Biochemist: How does an antibody grip a largely helical surface where greasy and aromatic side chains lie among carboxylates? Covering the former sheds water favorably, but burying the latter without partners is costly. That is the problem posed by our target, a toxin from the Bacteroidota/Chlorobiota group.

The target sequence, possibly one domain of the protein, is MAEYKLTNKAVEDISKIWDYTFEVWSENQADKYYDELISNCQEIAENPDLRKSYEGISKQLLGMKANRHIIFYRTLSESYVEITRILHERMDLKKRITE

The starting nanobody is QVQLQESGGGLVQPGSSLRLSCAASGFTFSYSFMHWVRQAPGKGPEWVSIITNDGGFINYATSVKGRFSISRDNPSKTLYLQMNSLRPEDSAVYYCARSKYYSRKRAERGSGFDYRGQGTQVTVSS

The two are predicted to dock like this:
Amino acid sequence: MAEYKLTNKAVEDISKIWDYTFEVWSENQADKYYDELISNCQEIAENPDLRKSYEGISKQLLGMKANRHIIFYRTLSESYVEITRILHERMDLKKRITE
Amino acid sequence: QVQLQESGGGLVQPGSSLRLSCAASGFTFSYSFMHWVRQAPGKGPEWVSIITNDGGFINYATSVKGRFSISRDNPSKTLYLQMNSLRPEDSAVYYCARSKYYSRKRAERGSGFDYRGQGTQVTVSS
């Protein structure tokens, strides 16, 4: 089975997304959106080569849009990806990724 | 069937150390995020710490940061909590817990843990 891991920053990113969604909507909506993001991470692991390149920002960086966020990742091996960031599409992506 | 069994609690004096253990079975331990949660008499659950499945991300409640250390040994399916410089306010039943999610705010609200053990009592008094 294809696998993924989250970097420390990605763990913090999805945690903050849950917190925001909870504040604006509800606990049920926050859980639902969290599940959606995790499901997209699994989809990335299963089909890593069909996604958009962001190499203009960082070497070997790929991304997939999930609702209003972009899940950034890089391929570690054929069936293993590293989720590096999960950022809102309206953020300054270059600044946030190169921090 | 998911089972979590905590041990290592006891009655100790302030300033003492204790090491808690949690034996896990009935699920793939190395795929799970694990937490320590504690509950003092008359209070709701208080989240203490998280460690991700591979140990790459660790976080603590502010009240224990710098004094407690979470770790895991995936081959032996065991979660640990090293508690140093214990204070009377650390007295509680300590539970290990598995979660589907990690969010600091959700954890601090005491919700989202899908399994927990019977707990082990830690009492810190002079």
């Amino acid at each position: 089975m294809a696998e993924y891991k989250l970097t420390n920053k990605a763990v913090e990113d999805i945690s903050k997304i849950w917190d925001y969604t909870f504040e604006v909507w509800s606990e049920n909506q926050a859980d639902k959106y969290y599940d959606e993001l995790i499901s997209n991470c699994q989809e990335i692991a299963e089909n890593p080569d069909l996604r958009k390149s962001y190499e203009g920002i960082s070497k070997q960086l790929l991304g997939m849009k999930a609702n209003r966020h972009i899940i950034f990742y890089r391929t570690l091996s054929e069936s293993y990806v590293e989720i590096t960031r999960i950022l809102h599409e309206r953020m300054d992506l270059k600044k946030r990724i190169t921090e | 069937q998911v089972q979590l069994q905590e041990s290592g609690g006891g009655l100790v004096q302030p300033g003492s150390s204790l090491r808690l253990s949690c034996a896990a079975s009935g699920f793939t331990f190395s795929y799970s995020f694990m937490h320590w949660v504690r509950q003092a008499p008359g209070k709701g659950p208080e989240w203490v710490s998280i460690i991700t499945n591979d140990g790459g991300f660790i976080n603590y409640a502010t009240s224990v940061k710098g004094r407690f250390s979470i770790s895991r040994d995936n081959p032996s399916k065991t979660l640990y909590l090293q508690m140093n410089s214990l204070r009377p306010e650390d007295s509680a039943v300590y539970y290990c817990a598995r979660s589907k999610y990690y969010s600091r705010k959700r954890a601090e609200r005491g919700s989202g843990f899908d399994y927990r053990g019977q707990g082990t009592q830690v009492t810190v008094s002079s």

Structural biologist: All structures and binding effects here are model predictions, and experiments might show otherwise. Numbering runs sequentially along each chain, without an antibody scheme. Of the three binding loops, CDR3 makes most of the initial contacts. Its Tyr101 lies against target Tyr34 and Asp35, its Ser103 hydrogen-bonds to target Asp19, and its Lys105 and Arg106 form salt bridges with target Glu23 and Asp31, respectively.

Biochemist: What happens with p.Ser32Pro in CDR1, together with p.Lys100Arg and p.Lys105Ile in CDR3?

Structural biologist: Predicted affinity is about unchanged, so the starting nanobody remains the current lead. Position 32 has no stable target contact either way. Arg100 forms a salt bridge with target Asp35, which lysine only grazes. Ile105 keeps the packing against target Trp18 and Asp19 but loses Phe22 and the Glu23 salt bridge. Gains and losses may cancel.

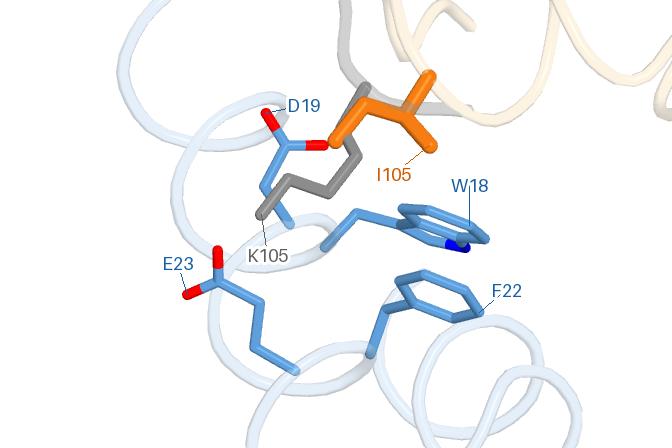
Binder p.Lys105Ile, with the old side chain gray, the new one orange, and target Trp18, Asp19, Phe22 and Glu23 blue. Throughout, dashed lines are the polar contacts of just the one model drawn; a bond that most other predictions lack is treated as absent in the text.

Biochemist: And p.Thr52Leu, in CDR2?

Structural biologist: It is predicted to be harmless, and is not kept. Threonine makes no lasting contact, whereas the longer leucine reaches target Val11. That small hydrophobic contact apparently adds little.

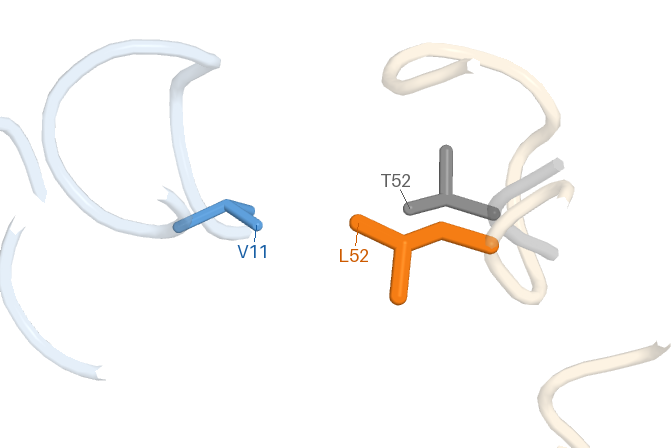
Binder p.Thr52Leu beside target Val11.

Biochemist: What about reversing a CDR3 charge with p.Lys100Glu?

Structural biologist: That mutant ranks worse than the current lead. Lysine brushes target Tyr34 and Asp35, so glutamate might be repelled by the aspartate. This is an inference, since the mutant cannot be placed reliably on the target.

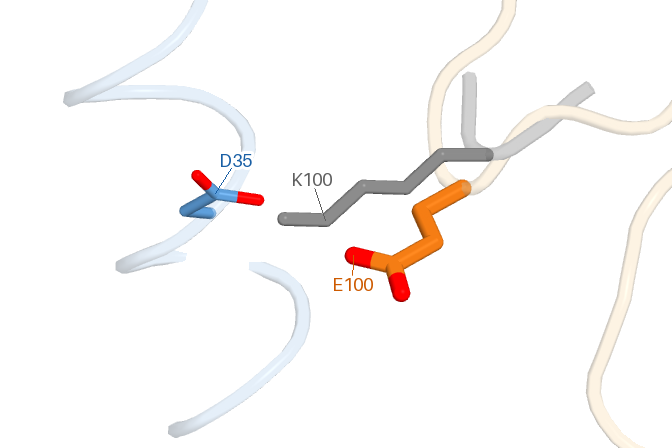
Binder p.Lys100Glu near target Asp35.

Biochemist: How does p.Lys105Arg fare, keeping the charge in that loop?

Structural biologist: Predicted affinity decreases. Lysine lies along target Trp18, Asp19 and Phe22 and pairs with Glu23, while the arginine mutant has no dependable binding geometry. Its broad guanidinium group may fit poorly there. Charge alone seems insufficient, given that uncharged isoleucine is tolerated in the earlier combination.

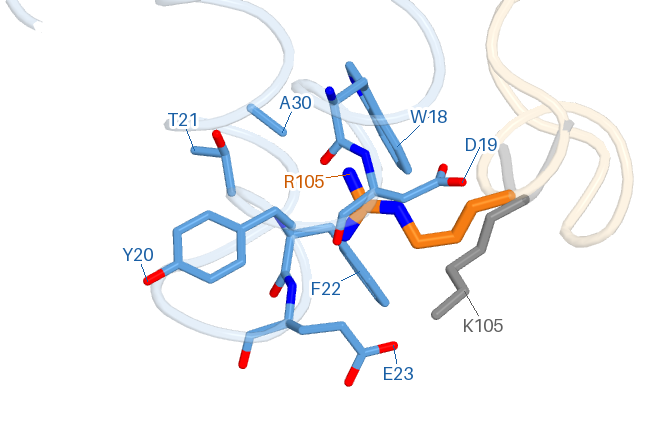
Binder p.Lys105Arg laid onto the earlier design's pose, near target Trp18, Asp19, Phe22 and Glu23.

Biochemist: Further along CDR3, what does p.Arg109Trp do?

Structural biologist: It is predicted to diminish binding. Arginine rests against target Phe22. Tryptophan could in principle stack on that ring, but the modelled complex is too uncertain to explain the loss.

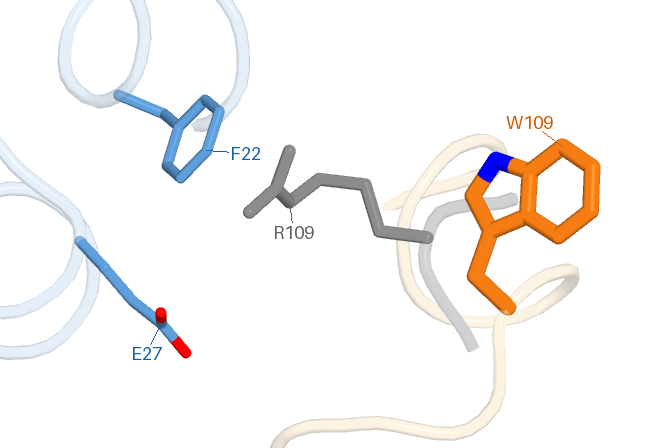
Binder p.Arg109Trp with target Phe22 and Glu27.

Biochemist: Does enlarging a CDR3 aromatic with p.Tyr102Trp matter?

Structural biologist: The mutant ranks level with the current lead, which stays. Packing moves from target Ser15 to Val11, and a backbone hydrogen bond with target Tyr34 persists. It looks like an even trade.

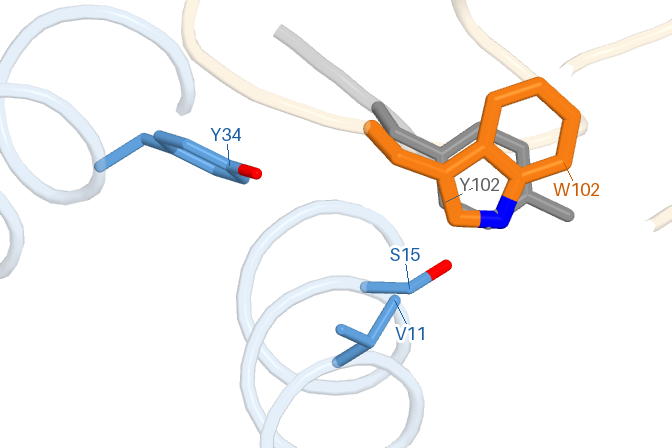
Binder p.Tyr102Trp among target Val11, Ser15 and Tyr34.

Biochemist: And adding a methyl group with p.Ser111Thr, also in CDR3?

Structural biologist: Predicted affinity holds steady, and serine is retained. Both residues hydrogen-bond to target Glu27, and the methyl finds no additional partner.

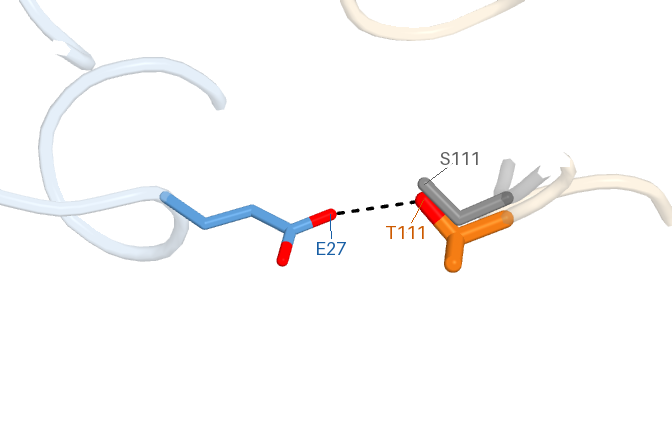
Binder p.Ser111Thr beside target Glu27.

Biochemist: What comes of removing a CDR3 ring with p.Tyr101Ala?

Structural biologist: It is predicted to boost binding, and this mutant becomes the current lead. Tyrosine packs against target Tyr34 and Asp35 and hydrogen-bonds to the latter. Alanine instead nestles among target Trp18, Asp31 and Tyr34, suggesting that a small side chain lets the loop settle against the aromatics.

Elsewhere, binder Asp54 gains a hydrogen bond to target Tyr80. Binder Lys105 loses its packing with target Trp18 and Phe22, and binder Arg109 also leaves Phe22. One substitution can thus rearrange contacts well beyond its own position.

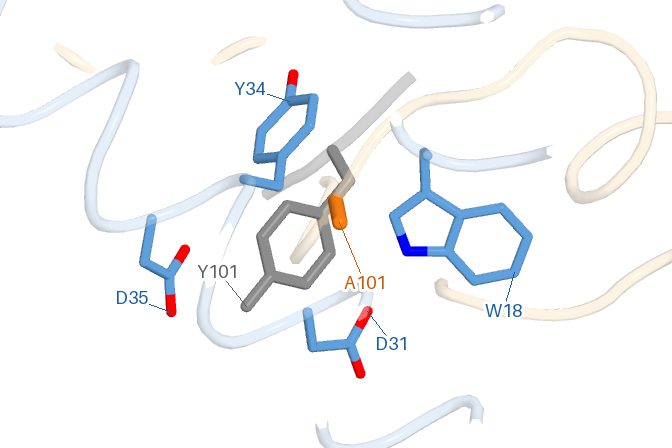
Binder p.Tyr101Ala with target Trp18, Asp31, Tyr34 and Asp35.

Biochemist: On that background, what does p.Lys100Arg do alone?

Structural biologist: Predicted affinity increases, so Arg100 joins Ala101 in the current lead. Its own contacts do not explain this: lysine skims target Tyr34 and Asp35, and arginine has no consistent partner. Neighboring binder Tyr102 gains packing against target Ser15 and Tyr34, so the effect may act through loop shape. The earlier, neutral combination containing Arg100 has different residues around it, which may mask any benefit.

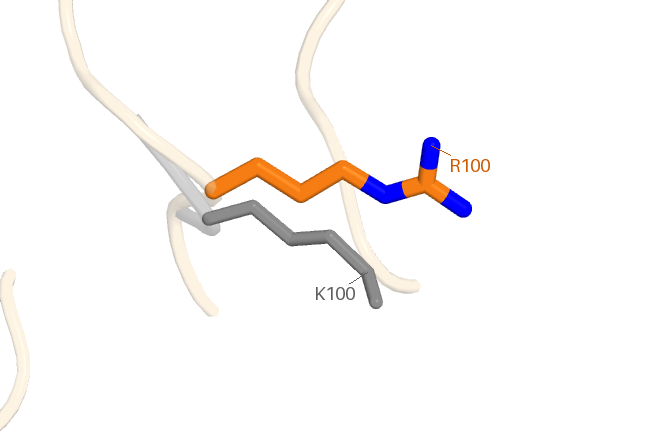
Binder p.Lys100Arg, with no target residue close enough to be drawn.

Biochemist: How about p.Tyr31Asn in CDR1, p.Thr52Ser in CDR2 and p.Lys105Ala in CDR3 together?

Structural biologist: The combination is predicted to be helpful, and all three enter the current lead. Each shortens a side chain. Position 31 goes from faint contact with target Met1 and Gln42 to faint contact with Tyr4 and Gln42. Position 52 gives up a marginal touch on target Val11, and position 105 now only grazes target Asp19 instead of packing against it.

Meanwhile, binder Phe33 gains packing on target Val11, and binder Asp54 forms a salt bridge with target Lys5. Binder Tyr102 exchanges packing on target Ser15 for a backbone hydrogen bond, while Phe33 and Ala101 lose target Leu6 and Asp31, respectively. Trimming may let the loops seat differently, but no single substitution can take the credit.

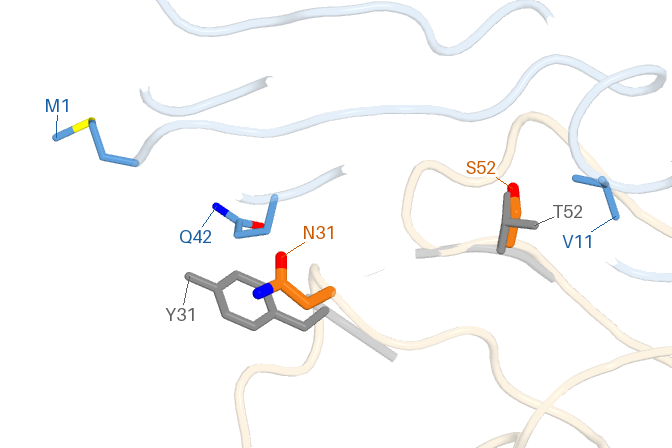
Binder p.Tyr31Asn and p.Thr52Ser with target Met1, Val11 and Gln42.

Biochemist: What is the effect of p.Arg106Phe in CDR3?

Structural biologist: Predicted affinity decreases sharply. In the current lead, arginine lies against target Trp18 and forms salt bridges with Glu27 and Asp31, matching both the aromatic and the acidic character of the site. Phenylalanine cannot pair with carboxylates, which plausibly explains the loss, although no trustworthy complex emerges for it.

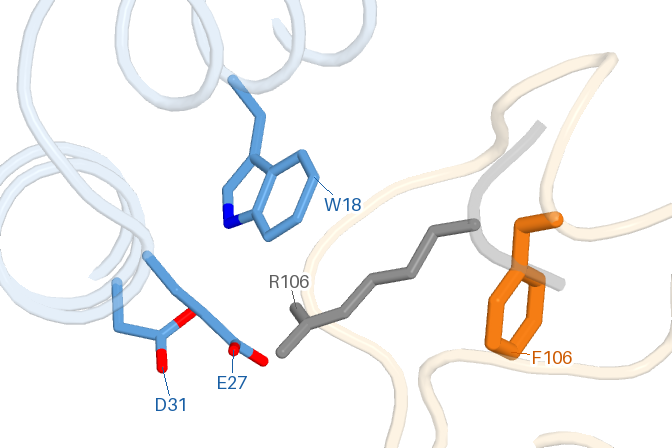
Binder p.Arg106Phe with target Trp18, Glu27 and Asp31.

Biochemist: And p.Ser103Tyr, in the same loop?

Structural biologist: It ranks far worse than the current lead. Serine sits against target Ser15 and hydrogen-bonds to Asp19. Tyrosine also has a hydroxyl, but carries it much farther out on a bulky ring. Crowding is a reasonable guess, with the mutant's placement unresolved.

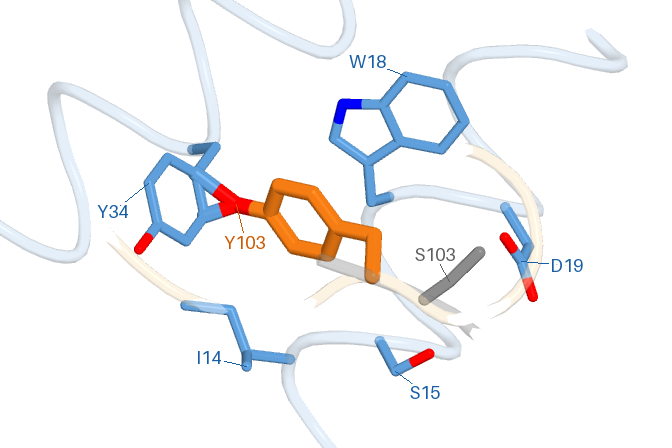
Binder p.Ser103Tyr among target Ile14, Ser15, Trp18, Asp19 and Tyr34.

Biochemist: Returning to position 105, what does p.Ala105Val give?

Structural biologist: It is predicted to be very harmful. Yet where alanine hardly reaches target Asp19, valine packs against Trp18, Asp19 and Phe22. Binder Asn31, Phe33 and Arg100 also gain contacts with target Gln42, Leu6 and Asp35, respectively, while binder Tyr102 loses target Val11.

These contacts do not readily explain so large a drop. Nor can branching simply be forbidden, because isoleucine is tolerated in the earlier combination. The preference may depend on the surrounding loop.

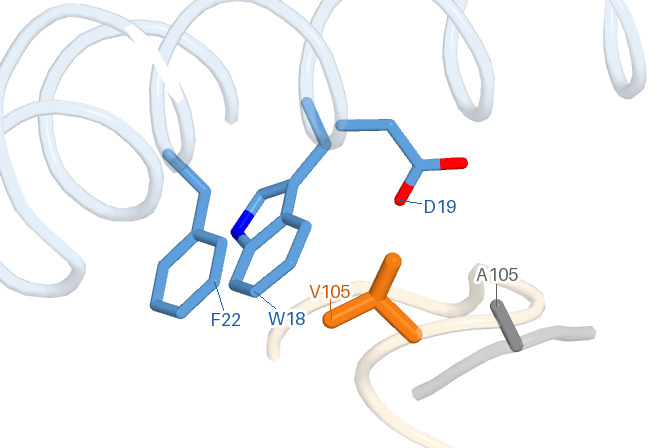
Binder p.Ala105Val with target Trp18, Asp19 and Phe22.

Biochemist: Suppose p.Phe33Tyr in CDR1 accompanies two CDR3 reversions, p.Ala101Tyr and p.Ala105Lys?

Structural biologist: Together they are predicted to diminish binding greatly. Position 33 loses its packing on target Val11. Tyr101 keeps alanine's contacts with target Trp18 and Tyr34, adding Asp31 and a hydrogen bond to Asp35. Lys105 recovers its original packing and its salt bridge with target Glu23.

The nanobody also shifts. Its Arg100 and Tyr102 gain polar contacts around target Tyr34 and Asp35, but its Asn53 and Asp54 let go of target Tyr4 and Lys5. Extra CDR3 contacts may come at the expense of the other loops, though the three substitutions cannot be separated here.

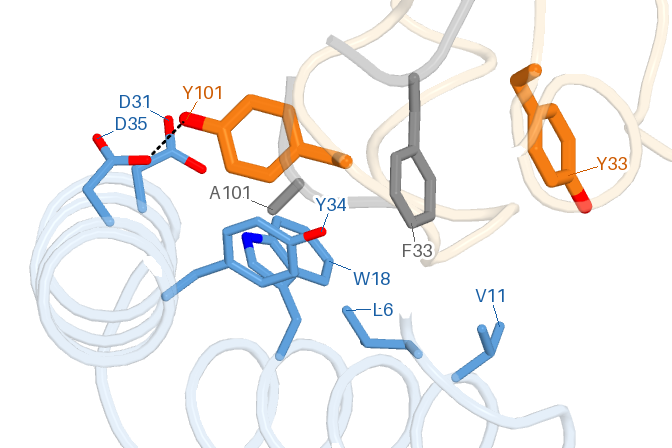
Binder p.Ala101Tyr and p.Phe33Tyr with target Leu6, Val11, Trp18, Asp31, Tyr34 and Asp35.

Biochemist: What about p.Asn53Phe and p.Asp54Ile in CDR2, with p.Arg106Lys in CDR3?

Structural biologist: That mutant ranks far worse, and no convincing bound arrangement is found. In the current lead, Asn53 hydrogen-bonds to the backbone of target Tyr4, and Asp54 packs and pairs with target Lys5. Hydrophobic side chains cannot supply that polar chemistry. Lys106 stays positive, but may span target Glu27 and Asp31 less well than arginine. Any of these could contribute.

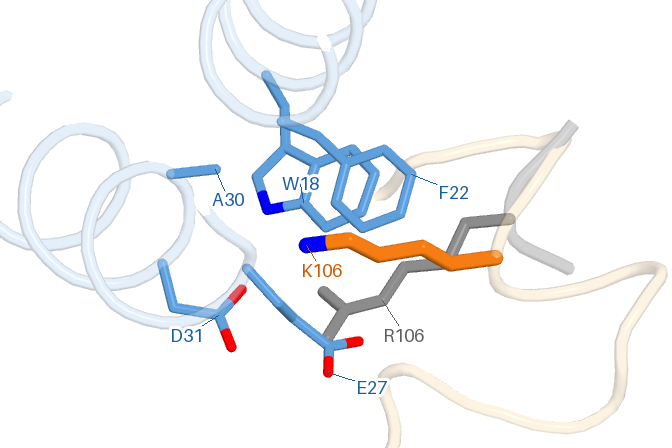
Binder p.Arg106Lys laid onto the earlier design's pose, near target Trp18, Phe22, Glu27 and Asp31.

Biochemist: How does p.Tyr102Arg in CDR3 turn out?

Structural biologist: There is a large decrease in predicted affinity. Tyrosine now packs against target Val11 and makes a backbone hydrogen bond with Ser15. The arginine mutant's contacts are uncertain. Since tryptophan is tolerated on the starting background, an aromatic ring probably suits this spot better than a flexible, charged chain.

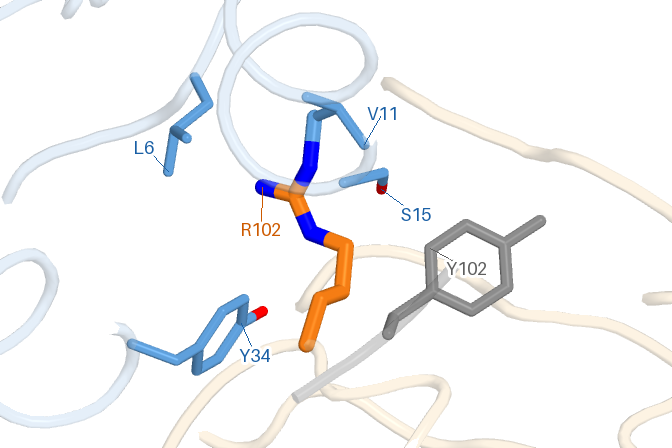
Binder p.Tyr102Arg with target Leu6, Val11, Ser15 and Tyr34.

Biochemist: Which design is best overall?

Structural biologist: The one carrying p.Tyr31Asn, p.Thr52Ser, p.Lys100Arg, p.Tyr101Ala and p.Lys105Ala. It ranks far better than the starting nanobody, and its interface is confidently predicted.

Its sequence is QVQLQESGGGLVQPGSSLRLSCAASGFTFSNSFMHWVRQAPGKGPEWVSIISNDGGFINYATSVKGRFSISRDNPSKTLYLQMNSLRPEDSAVYYCARSRAYSRARAERGSGFDYRGQGTQVTVSS

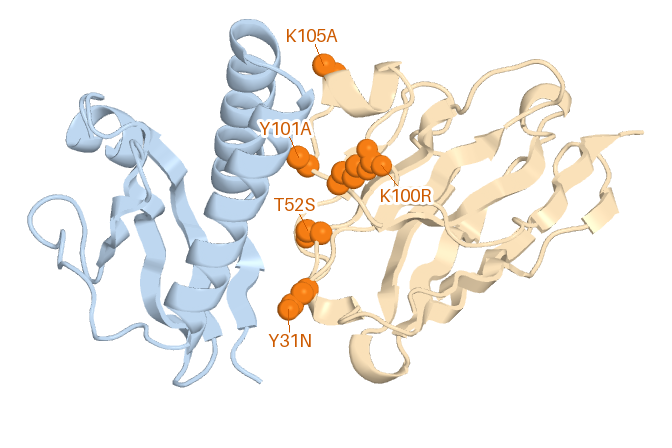
The whole final complex, with the target pale blue, the binder pale orange, and side chains that differ from the start as orange spheres.

Biochemist: So what does this target want from a binder?

Structural biologist: The predictions favor an interface shared among all three loops. In CDR3, that means a small Ala101 against target Trp18 and Tyr34, an aromatic at 102 by target Val11 and Ser15, a compact Ser103 bonding to target Asp19, and Arg106 joining target Trp18 to Glu27 and Asp31. In the other loops, binder Phe33 and Phe57 cover target Val11, while polar Asn53 and Asp54 hold the target strand at Tyr4 and Lys5, although none of these four is tested alone.

The predictions also favor arginine at binder position 100 and, in this setting, alanine at 105. They argue against an acid at 100, a large ring at 103, arginine at 102, phenylalanine at 106, tryptophan at 109, and valine or arginine at 105. Added contacts alone are a poor guide here, since several mutants gain them without any rise in predicted affinity.